The starting design is a nanobody modelled against an SMI1/KNR4 family protein from Pseudomonadota. All the structures and binding outcomes here come from computation, and none has been measured.

Target sequence: MWKSLVEGLGKECRFETQANNSEIAVAEAKLNVVLPDALKACLLESNGIFGEYDLGLVWSIERIISTNIEFRESTEFSELYMPFDSMLFFADAGNGDQFFFPLQSSKVRRNDVFVWSHEDDSRNWVAPSMQKYIEWWVSGKINV

Starting nanobody: EVQLVESGGGLVQAGGSLRLSCVASGITKLAEHLAWYRQPPGNERDWVATIMLSNTYYADSVKGRFTVSRDNAKNTLYLQMNSLEPEDTATYYCWDRLRKIWGQGTLVTVSS

Co-folded model of the target and the binder:
């Protein structure tokens, strides 16, 4: 479903060997989060989906873990930006801006996708679901 | 006082390469958000590349040709520029996001 969605959009993307349920459980434990069903399903088809020049259309589970931890734990970023504990980053726009699901009580409660701006710390809505995020990002409807 | 000093600019033929350096002085640790910008003659300053925590990001116009990196032991940010084009002609600046300071710039001229 996720691989065929991306292939049907006509964009050359690189897929990877799928993640497994054990790797997802490790990520949930390390991040103290419940991953949304769409993201889990995508990772179980391909451990990341990458565009030209390694654009993370969807990051690998390893990068989801490392990036979220780095952002949450950076003392320098705590001086620059509001806290990141209520966000689950999963993709990047290639310019330093990053896409995320909002968290409430350690889980994603809505399917909406937001973008975080590295320049001004803004946190703006971009899509009503991960499927629409993929469709709109690939078609150029999302602007960052 | 913290200062950023760029170097490595110069005149180069199209298709050539240059490596720019940005040395930070007056600090013990490079910032975790560092960037390169450039200002073409008569134009505004444009973003080129960023190193942010463990990841790097690039403007579309330089992807695949430029690589940003850092050497924390030398307090130095680098920009490796390959396959240079005349449109890359600009004064290149490094930017420290945390401290909100710019370097003084280094001029790169790419001749056709």
């Amino acid at each position: 479903m996720w691989k065929s969605l991306v292939e049907g959009l006509g964009k050359e993307c690189r897929f990877e060997t799928q993640a497994n349920n054990s790797e997802i459980a490790v990520a949930e434990a390390k991040l103290n989060v419940v991953l949304p069903d769409a993201l889990k399903a995508c990772l179980l088809e391909s451990n990341g989906i990458f565009g030209e020049y390694d654009l993370g259309l969807v990051w690998s589970i390893e990068r989801i873990i490392s990036t979220n931890i780095e952002f949450r734990e950076s003392t320098e970023f705590s001086e620059l930006y509001m806290p990141f504990d209520s966000m689950l980053f999963f993709a990047d726009a290639g310019n330093g801006d990053q896409f995320f699901f909002p968290l409430q009580s350690s889980k994603v409660r809505r399917n909406d996708v937001f973008v975080w701006s590295h320049e001004d710390d803004s946190r703006n809505w971009v899509a009503p679901s991960m499927q629409k995020y993929i469709e709109w990002w690939v078609s150029g409807k999302i602007n960052v | 006082e913290v200062q950023l000093v760029e170097s490595g600019g110069g005149l180069v033929q199209a298709g050539g390469s240059l490596r720019l350096s940005c040395v930070a002085s007056g600090i013990t640790k490079l910032a975790e958000h560092l960037a390169w910008y450039r200002q073409p003659p008569g134009n505004e300053r444009d973003w080129v590349a960023t190193i942010m925590l463990s990841n790097t990001y690039y403007a579309d116009s330089v992807k695949g040709r430029f690589t940003v990196s850092r050497d924390n032991a030398k307090n130095t940010l680098y920009l490796q520029m390959n396959s240079l084009e005349p449109e890359d002609t600009a004064t290149y600046y490094c930017w420290d996001r945390l401290r909100k300071i710019w370097g003084q710039g280094t001029l790169v001229t790419v001749s056709s």

Numbering runs sequentially along each chain, without an antibody scheme. The nanobody's CDR2 spans much of the site: Met52 and Leu53 lie against the target's helical Phe71 and Phe77, Ser54 and Asn55 hydrogen-bond to its Glu70 and Arg63, and Tyr57 covers its Gly94 to Gly96 loop. In CDR1, Glu32 bonds to the target's Ser74 and His33 to its Tyr81. In CDR3, Arg97 and Leu98 meet the target's Leu80, while framework Trp47 and Lys63 touch its Asn95 and Tyr53. Each mutant is built on and compared with the reference, the best design up to that point.

Changing arginine 97 to lysine, in CDR3, is predicted to benefit binding. The side chain shifts from the target's Leu80 to Tyr81 and keeps its hydrogen bond to the Glu119 backbone, although the binder's His33 loses touch with target Phe77. Lysine retains the positive charge on a slimmer tip, which may fit more easily here. This mutant becomes the reference.

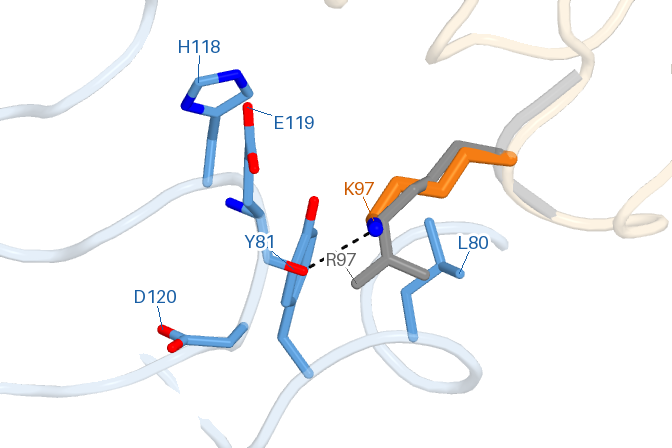
Arginine 97 to lysine near target Leu80, Tyr81 and Glu119, with the old side chain gray, the new one orange and target residues blue. Each close-up shows one of several predicted models, with close polar atoms joined by dashes; the text counts only contacts that most of the models share.

Introduced together into CDR2, methionine 52 to leucine and asparagine 55 to serine tighten modelled binding. Leu52 keeps methionine's contacts with the target's Phe77, Gly96, Trp116 and His118, and also reaches Phe71. Ser55, like the asparagine in the reference, only grazes target Arg63. A branched, less flexible hydrophobe plausibly suits this aromatic patch, but the credit cannot be divided between the substitutions. Both are carried forward.

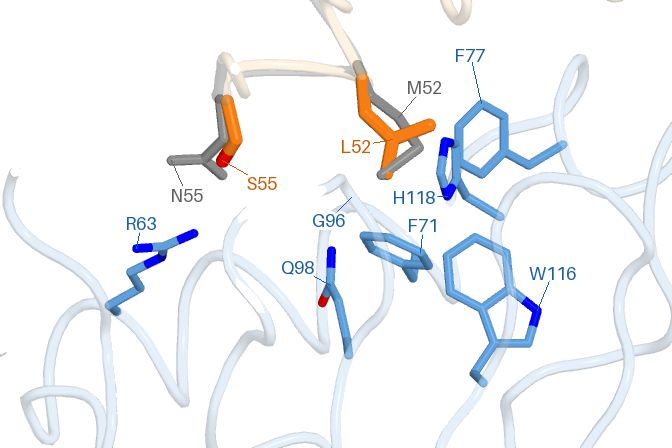
Methionine 52 to leucine and asparagine 55 to serine, with target Arg63, Phe71, Phe77, Trp116 and His118.

We can expect glutamate 32 to tryptophan, in CDR1, to make binding much weaker. The glutamate hydrogen-bonds to the target's Ser74 and rests against Glu76 and Phe77, despite sharing Glu76's charge. With tryptophan, the model cannot place the nanobody reliably, so there are no new contacts to read. The indole may simply be too large for this spot. Glu32 stays.

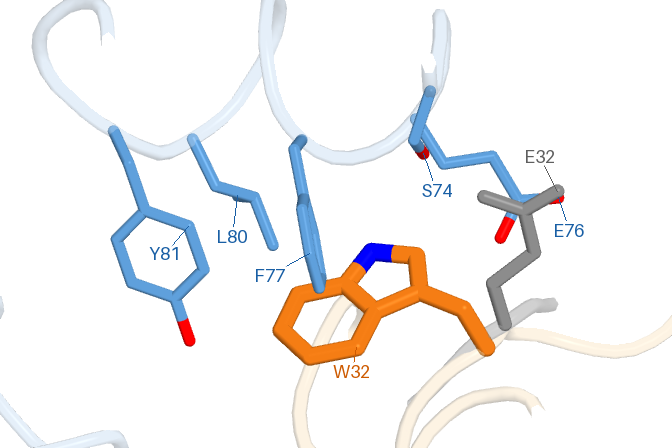
Glutamate 32 to tryptophan, beside target Ser74, Glu76 and Phe77.

Isoleucine in place of leucine 30, also in CDR1, is computed to be harmful to binding. Leucine only brushes the target's Glu76, and isoleucine makes no consistent contact. So small a difference hardly explains the outcome, though branching close to the backbone might disturb the loop. The reference keeps leucine.

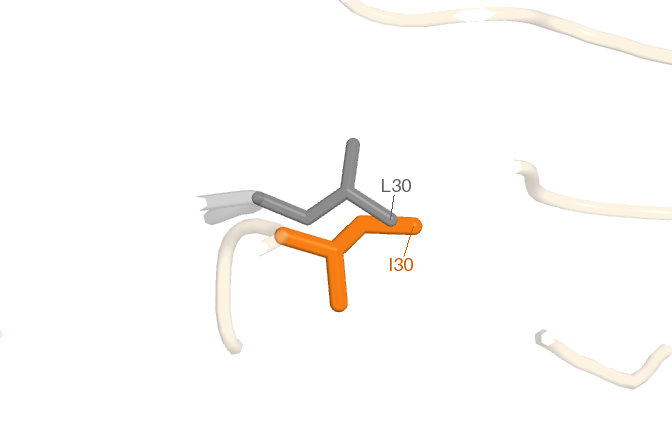
Leucine 30 to isoleucine, with no target residue near enough to draw.

Engineered into the reference, tyrosine 58 to methionine preserves predicted binding. Either residue at this CDR2 position makes only glancing contact with the target's Gly94. In the starting model that contact is a hydrogen bond between backbones, which would explain why the side chain matters little. The substitution is not adopted.

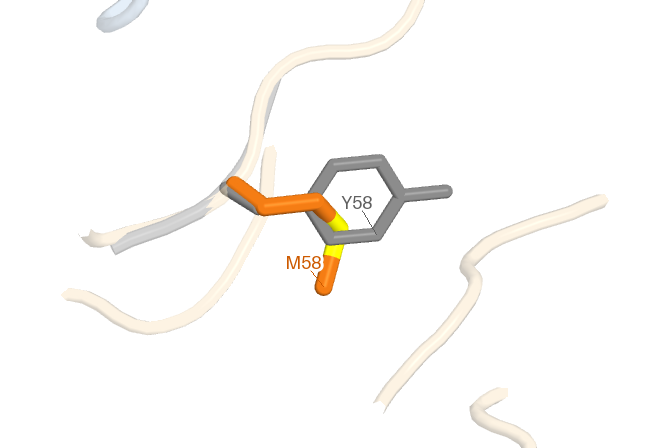
Tyrosine 58 to methionine, with no target residue in drawing range.

There is reason to expect that leucine 53 to methionine, in CDR2, weakens binding. Methionine still lies against the target's Glu70 and Phe77 but trades Phe71 for Ser74, and the binder's Leu52 loses target His118. A new salt bridge from binder Lys97 to target Glu119 does not compensate. Leucine's forked end probably fits the phenylalanines better than a straight chain does, and it is retained.

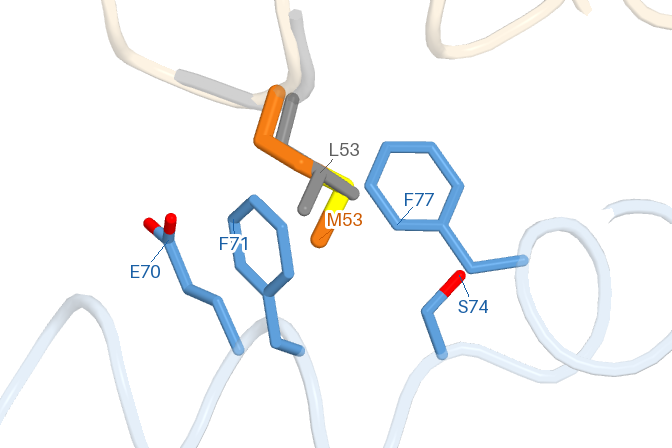
Leucine 53 to methionine, among target Glu70, Phe71, Ser74 and Phe77.

Changing alanine 31 to asparagine, in CDR1, is predicted to be very damaging to binding. Both residues just skim the target's Glu76, and the only contact lost is between binder Leu52 and target His118. That does little to explain so large an effect; the loop may need a small residue here. Alanine stays.

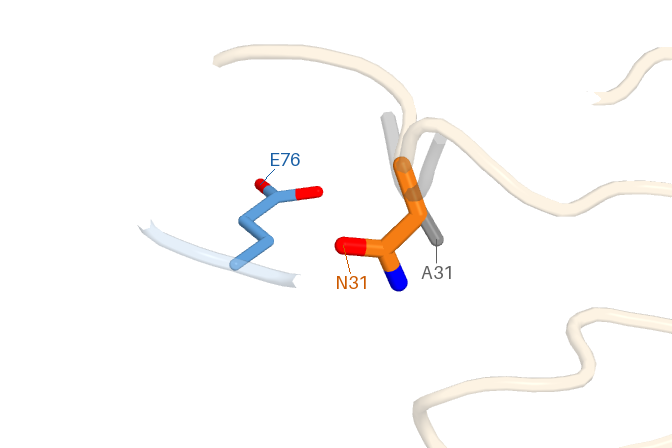
Alanine 31 to asparagine, next to target Glu76.

At the same position, alanine 31 to lysine greatly loosens modelled binding. Lysine does settle against the target's Glu76, but forms no salt bridge. The binder's His33 and Leu98 gain contact with target Phe77 while Glu32 loses it, and binder Leu52 and Tyr57 let go of target His118 and Gln98, respectively. With asparagine also disfavored, size looks a likelier problem than charge. The reference is unchanged.

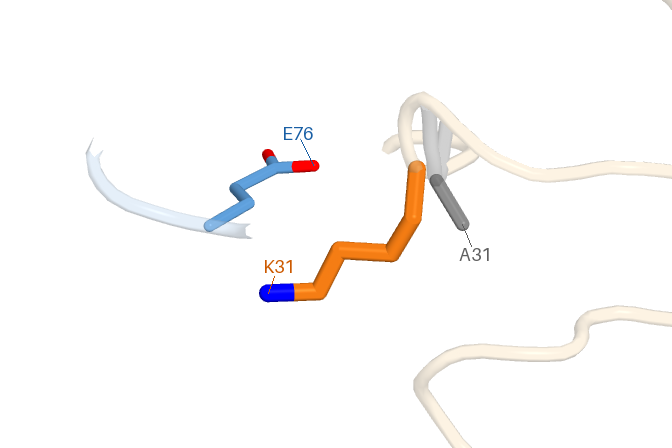
Alanine 31 to lysine, next to target Glu76.

Combining threonine 50 to serine in CDR2 with leucine 98 to aspartate in CDR3 is expected to make binding far weaker. Ser50 gives up threonine's faint contact with the target's His118. Leu98 rests along target Glu76, Glu79 and Leu80, whereas aspartate packs only against Leu80 and brings a negative charge close to Glu76. The bond from binder Glu32 to target Ser74 also goes. Repulsion is a reasonable suspect, but neither substitution is tested alone, and neither is kept.

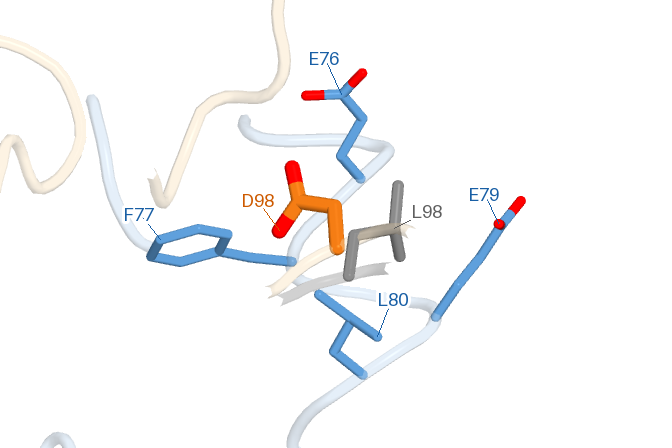
Leucine 98 to aspartate, beside target Glu76, Glu79 and Leu80.

Threonine 50 to tyrosine is, by the model's account, beneficial for binding. Where threonine scarcely reaches the target's His118, the ring lies against both His118 and Asn95, apparently filling unused space between those loops. Its neighbors adjust: binder His33 moves its hydrogen bond from target Tyr81 to His118 and regains Phe77, while binder Leu52 loses target Phe71. This mutant is the new reference.

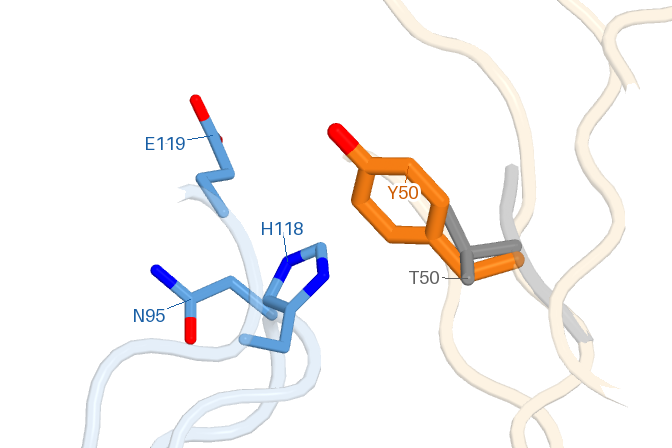
Threonine 50 to tyrosine, with target Asn95, His118 and Glu119.

Placed in this reference, lysine 97 to tyrosine loosens predicted binding. Tyrosine still touches and hydrogen-bonds to the target's Glu119, but lacks lysine's bond to that residue's backbone and its contact with Tyr81. New hydrogen bonds from binder His33 to target Tyr81 and from binder Tyr37 to target Glu119 do not make up the difference. A flexible, positive side chain seems better suited to this acidic loop, and Lys97 stays.

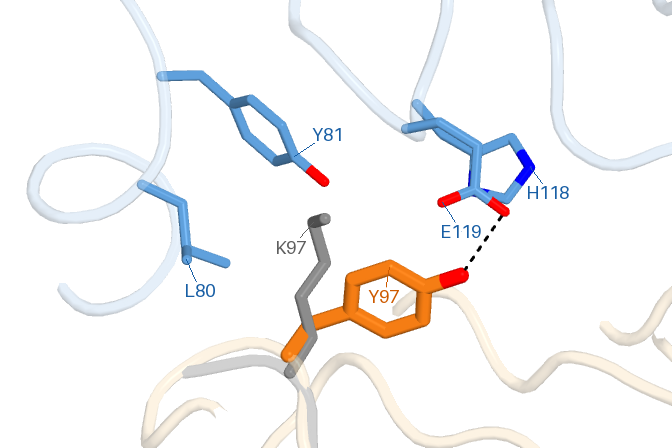
Lysine 97 to tyrosine, near target Leu80, Tyr81 and Glu119.

Leucine 53 to arginine can be expected to weaken binding greatly. Arginine gains a hydrogen bond to the backbone of the target's Glu70 but, like methionine, exchanges Phe71 for Ser74. The binder's Glu32 and His33 both come off target Phe77, and its Leu52 leaves target Gly96. A long, charged side chain probably disrupts this hydrophobic cluster, so leucine remains.

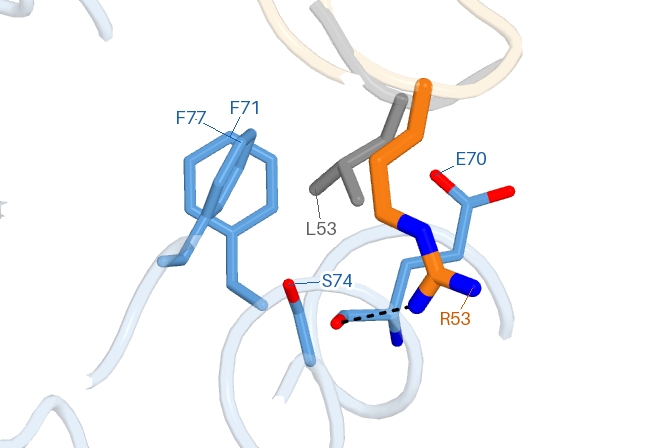
Leucine 53 to arginine, among target Glu70, Phe71, Ser74 and Phe77.

For binding, leucine 98 to histidine is computed to be inconsequential. Histidine covers the same stretch of target helix, Glu76, Glu79 and Leu80, and adds a hydrogen bond to Glu79. At a probably exposed edge, that bond may be worth little more than the ones to water it replaces. The reference keeps Leu98.

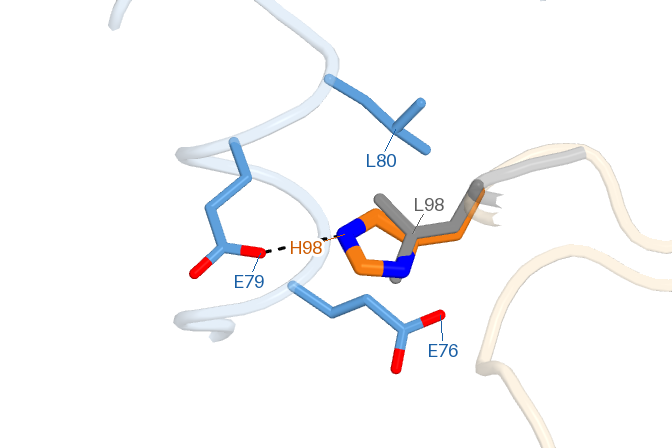
Leucine 98 to histidine, against target Glu76, Glu79 and Leu80.

Made together, leucine 53 to tyrosine and lysine 97 to leucine sharply loosen modelled binding. Tyr53 repeats the shift from the target's Phe71 to Ser74. Leu97 touches target Leu80 but gives up Tyr81 and Glu119, having no side-chain donor for the backbone bond. The binder's His33 also loses target Phe77 and His118. Either substitution could be responsible, and both are dropped.

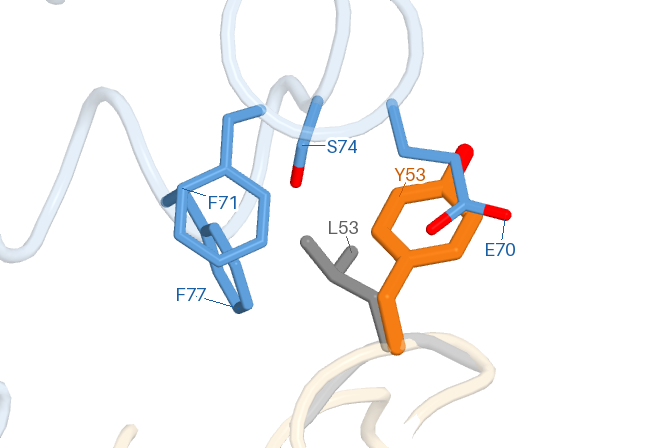
Leucine 53 to tyrosine, among target Glu70, Phe71, Ser74 and Phe77.

We can expect histidine 33 to tyrosine, in CDR1, to leave binding neither stronger nor weaker. Tyrosine keeps the contact with the target's Phe77 and the hydrogen bond to His118, and lies more fully against the latter. Meanwhile binder Tyr50 loses target Asn95, and binder Tyr57 its bond to target Gln98. Either polar ring appears to serve, and histidine stays.

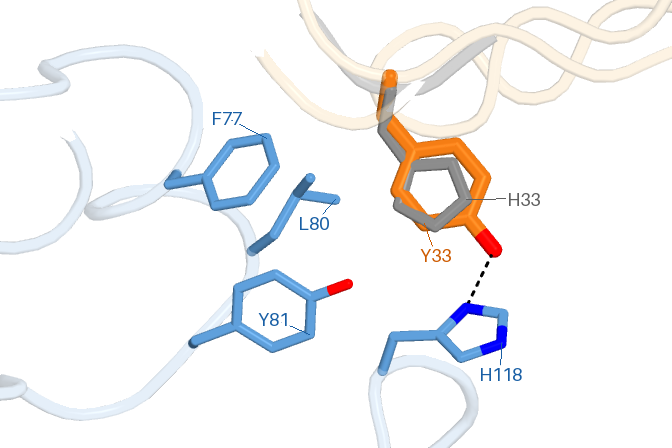
Histidine 33 to tyrosine, with target Phe77, Tyr81 and His118.

Leucine 30 to arginine is predicted to be of little consequence for binding. Arginine, like leucine, only brushes the target's Glu76, although the binder's Arg99 now forms a salt bridge with that glutamate. Tolerance of arginine but not isoleucine fits the idea that shape near the backbone matters more here than charge. The substitution is not carried forward.

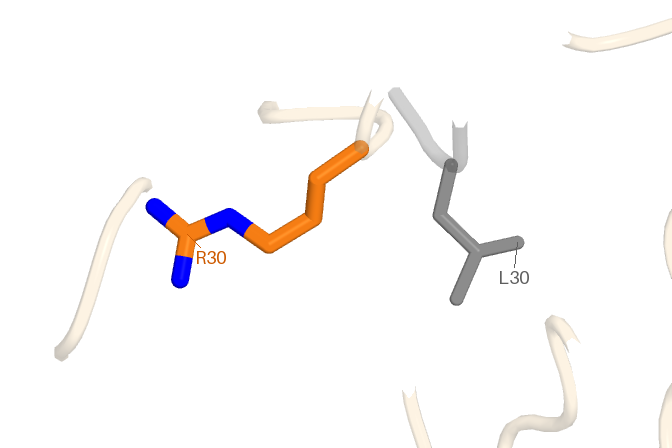
Leucine 30 to arginine, with no target residue close enough to show.

In the reference, leucine 98 to phenylalanine maintains computed binding. The ring meets the target's Glu76, Glu79 and Leu80 just as leucine and histidine do. This surface seems to accept a fairly large uncharged side chain without much regard for its shape. Leucine is retained.

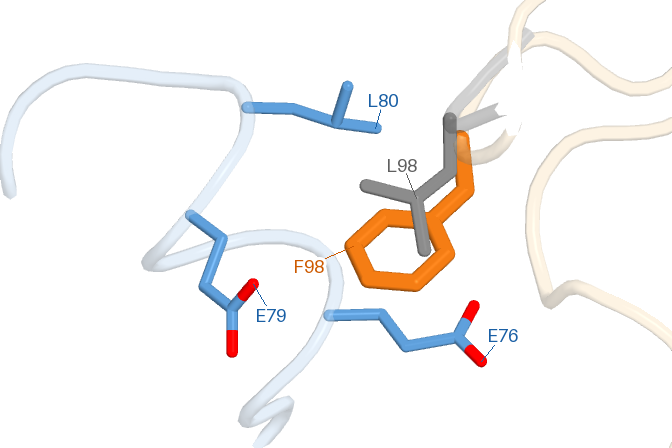
Leucine 98 to phenylalanine, against target Glu76, Glu79 and Leu80.

Tyrosine 57 to threonine, in CDR2, is expected to leave binding about the same. Tyrosine hydrogen-bonds to the target's Arg63 and Gln98 and spreads over Asp92 and Gly94 to Gly96, while threonine touches only Asn95. Binder Ser55 also loses a bond to target Arg63. New contacts from binder Lys97 to target Leu80 and binder Arg99 to target Glu76 may offset this, but the contacts do not really explain the tolerance. The reference stands.

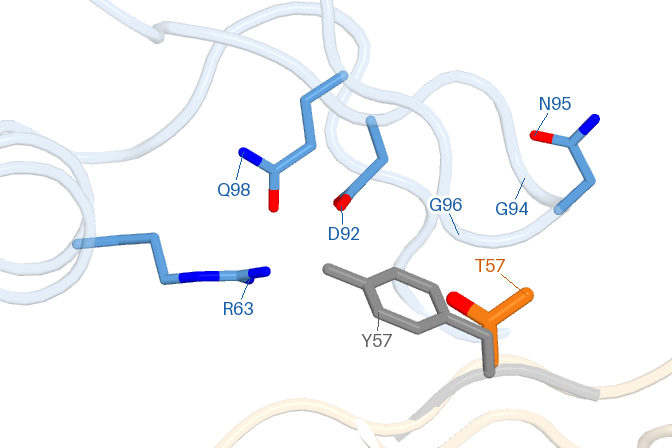
Tyrosine 57 to threonine, with target Arg63, Asp92, Asn95 and Gln98.

The best design overall therefore carries threonine 50 to tyrosine, methionine 52 to leucine, asparagine 55 to serine and arginine 97 to lysine. Its interface is modelled with confidence, and it is predicted to bind far better than the starting nanobody.

Final nanobody: EVQLVESGGGLVQAGGSLRLSCVASGITKLAEHLAWYRQPPGNERDWVAYILLSSTYYADSVKGRFTVSRDNAKNTLYLQMNSLEPEDTATYYCWDKLRKIWGQGTLVTVSS

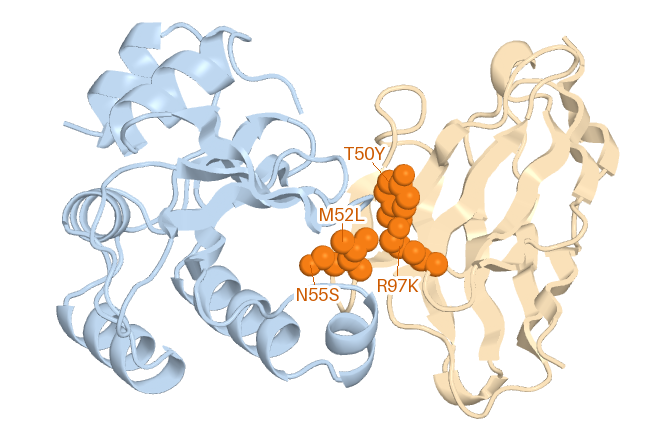
The final complex, with the target pale blue, the binder pale orange and the side chains that differ from the start as orange spheres.

The predictions favor a compact hydrophobic center on the target's aromatic patch. That means leucine at binder position 53, against target Phe71 and Phe77, and leucine at 52, toward target Trp116 and His118, though Leu52 is only tested alongside Ser55. They also favor tyrosine at binder position 50 to span target Asn95 and His118, and lysine at 97 to reach the backbone of target Glu119. In CDR1, they favor a small residue at 31, glutamate at 32 bonding to target Ser74, and a polar ring at 33. Binder positions 57, 58 and 98 look more forgiving, although no substitution there improves the prediction.

The things to avoid in the binder, on these models, are longer side chains at 53, asparagine or lysine at 31, tryptophan at 32, isoleucine at 30 and tyrosine at 97. A negative charge at 98, beside target Glu76 and Glu79, is also suspect. An extra hydrogen bond or salt bridge is not enough by itself to improve predicted binding, particularly when it comes at the cost of the fit against the target's phenylalanines.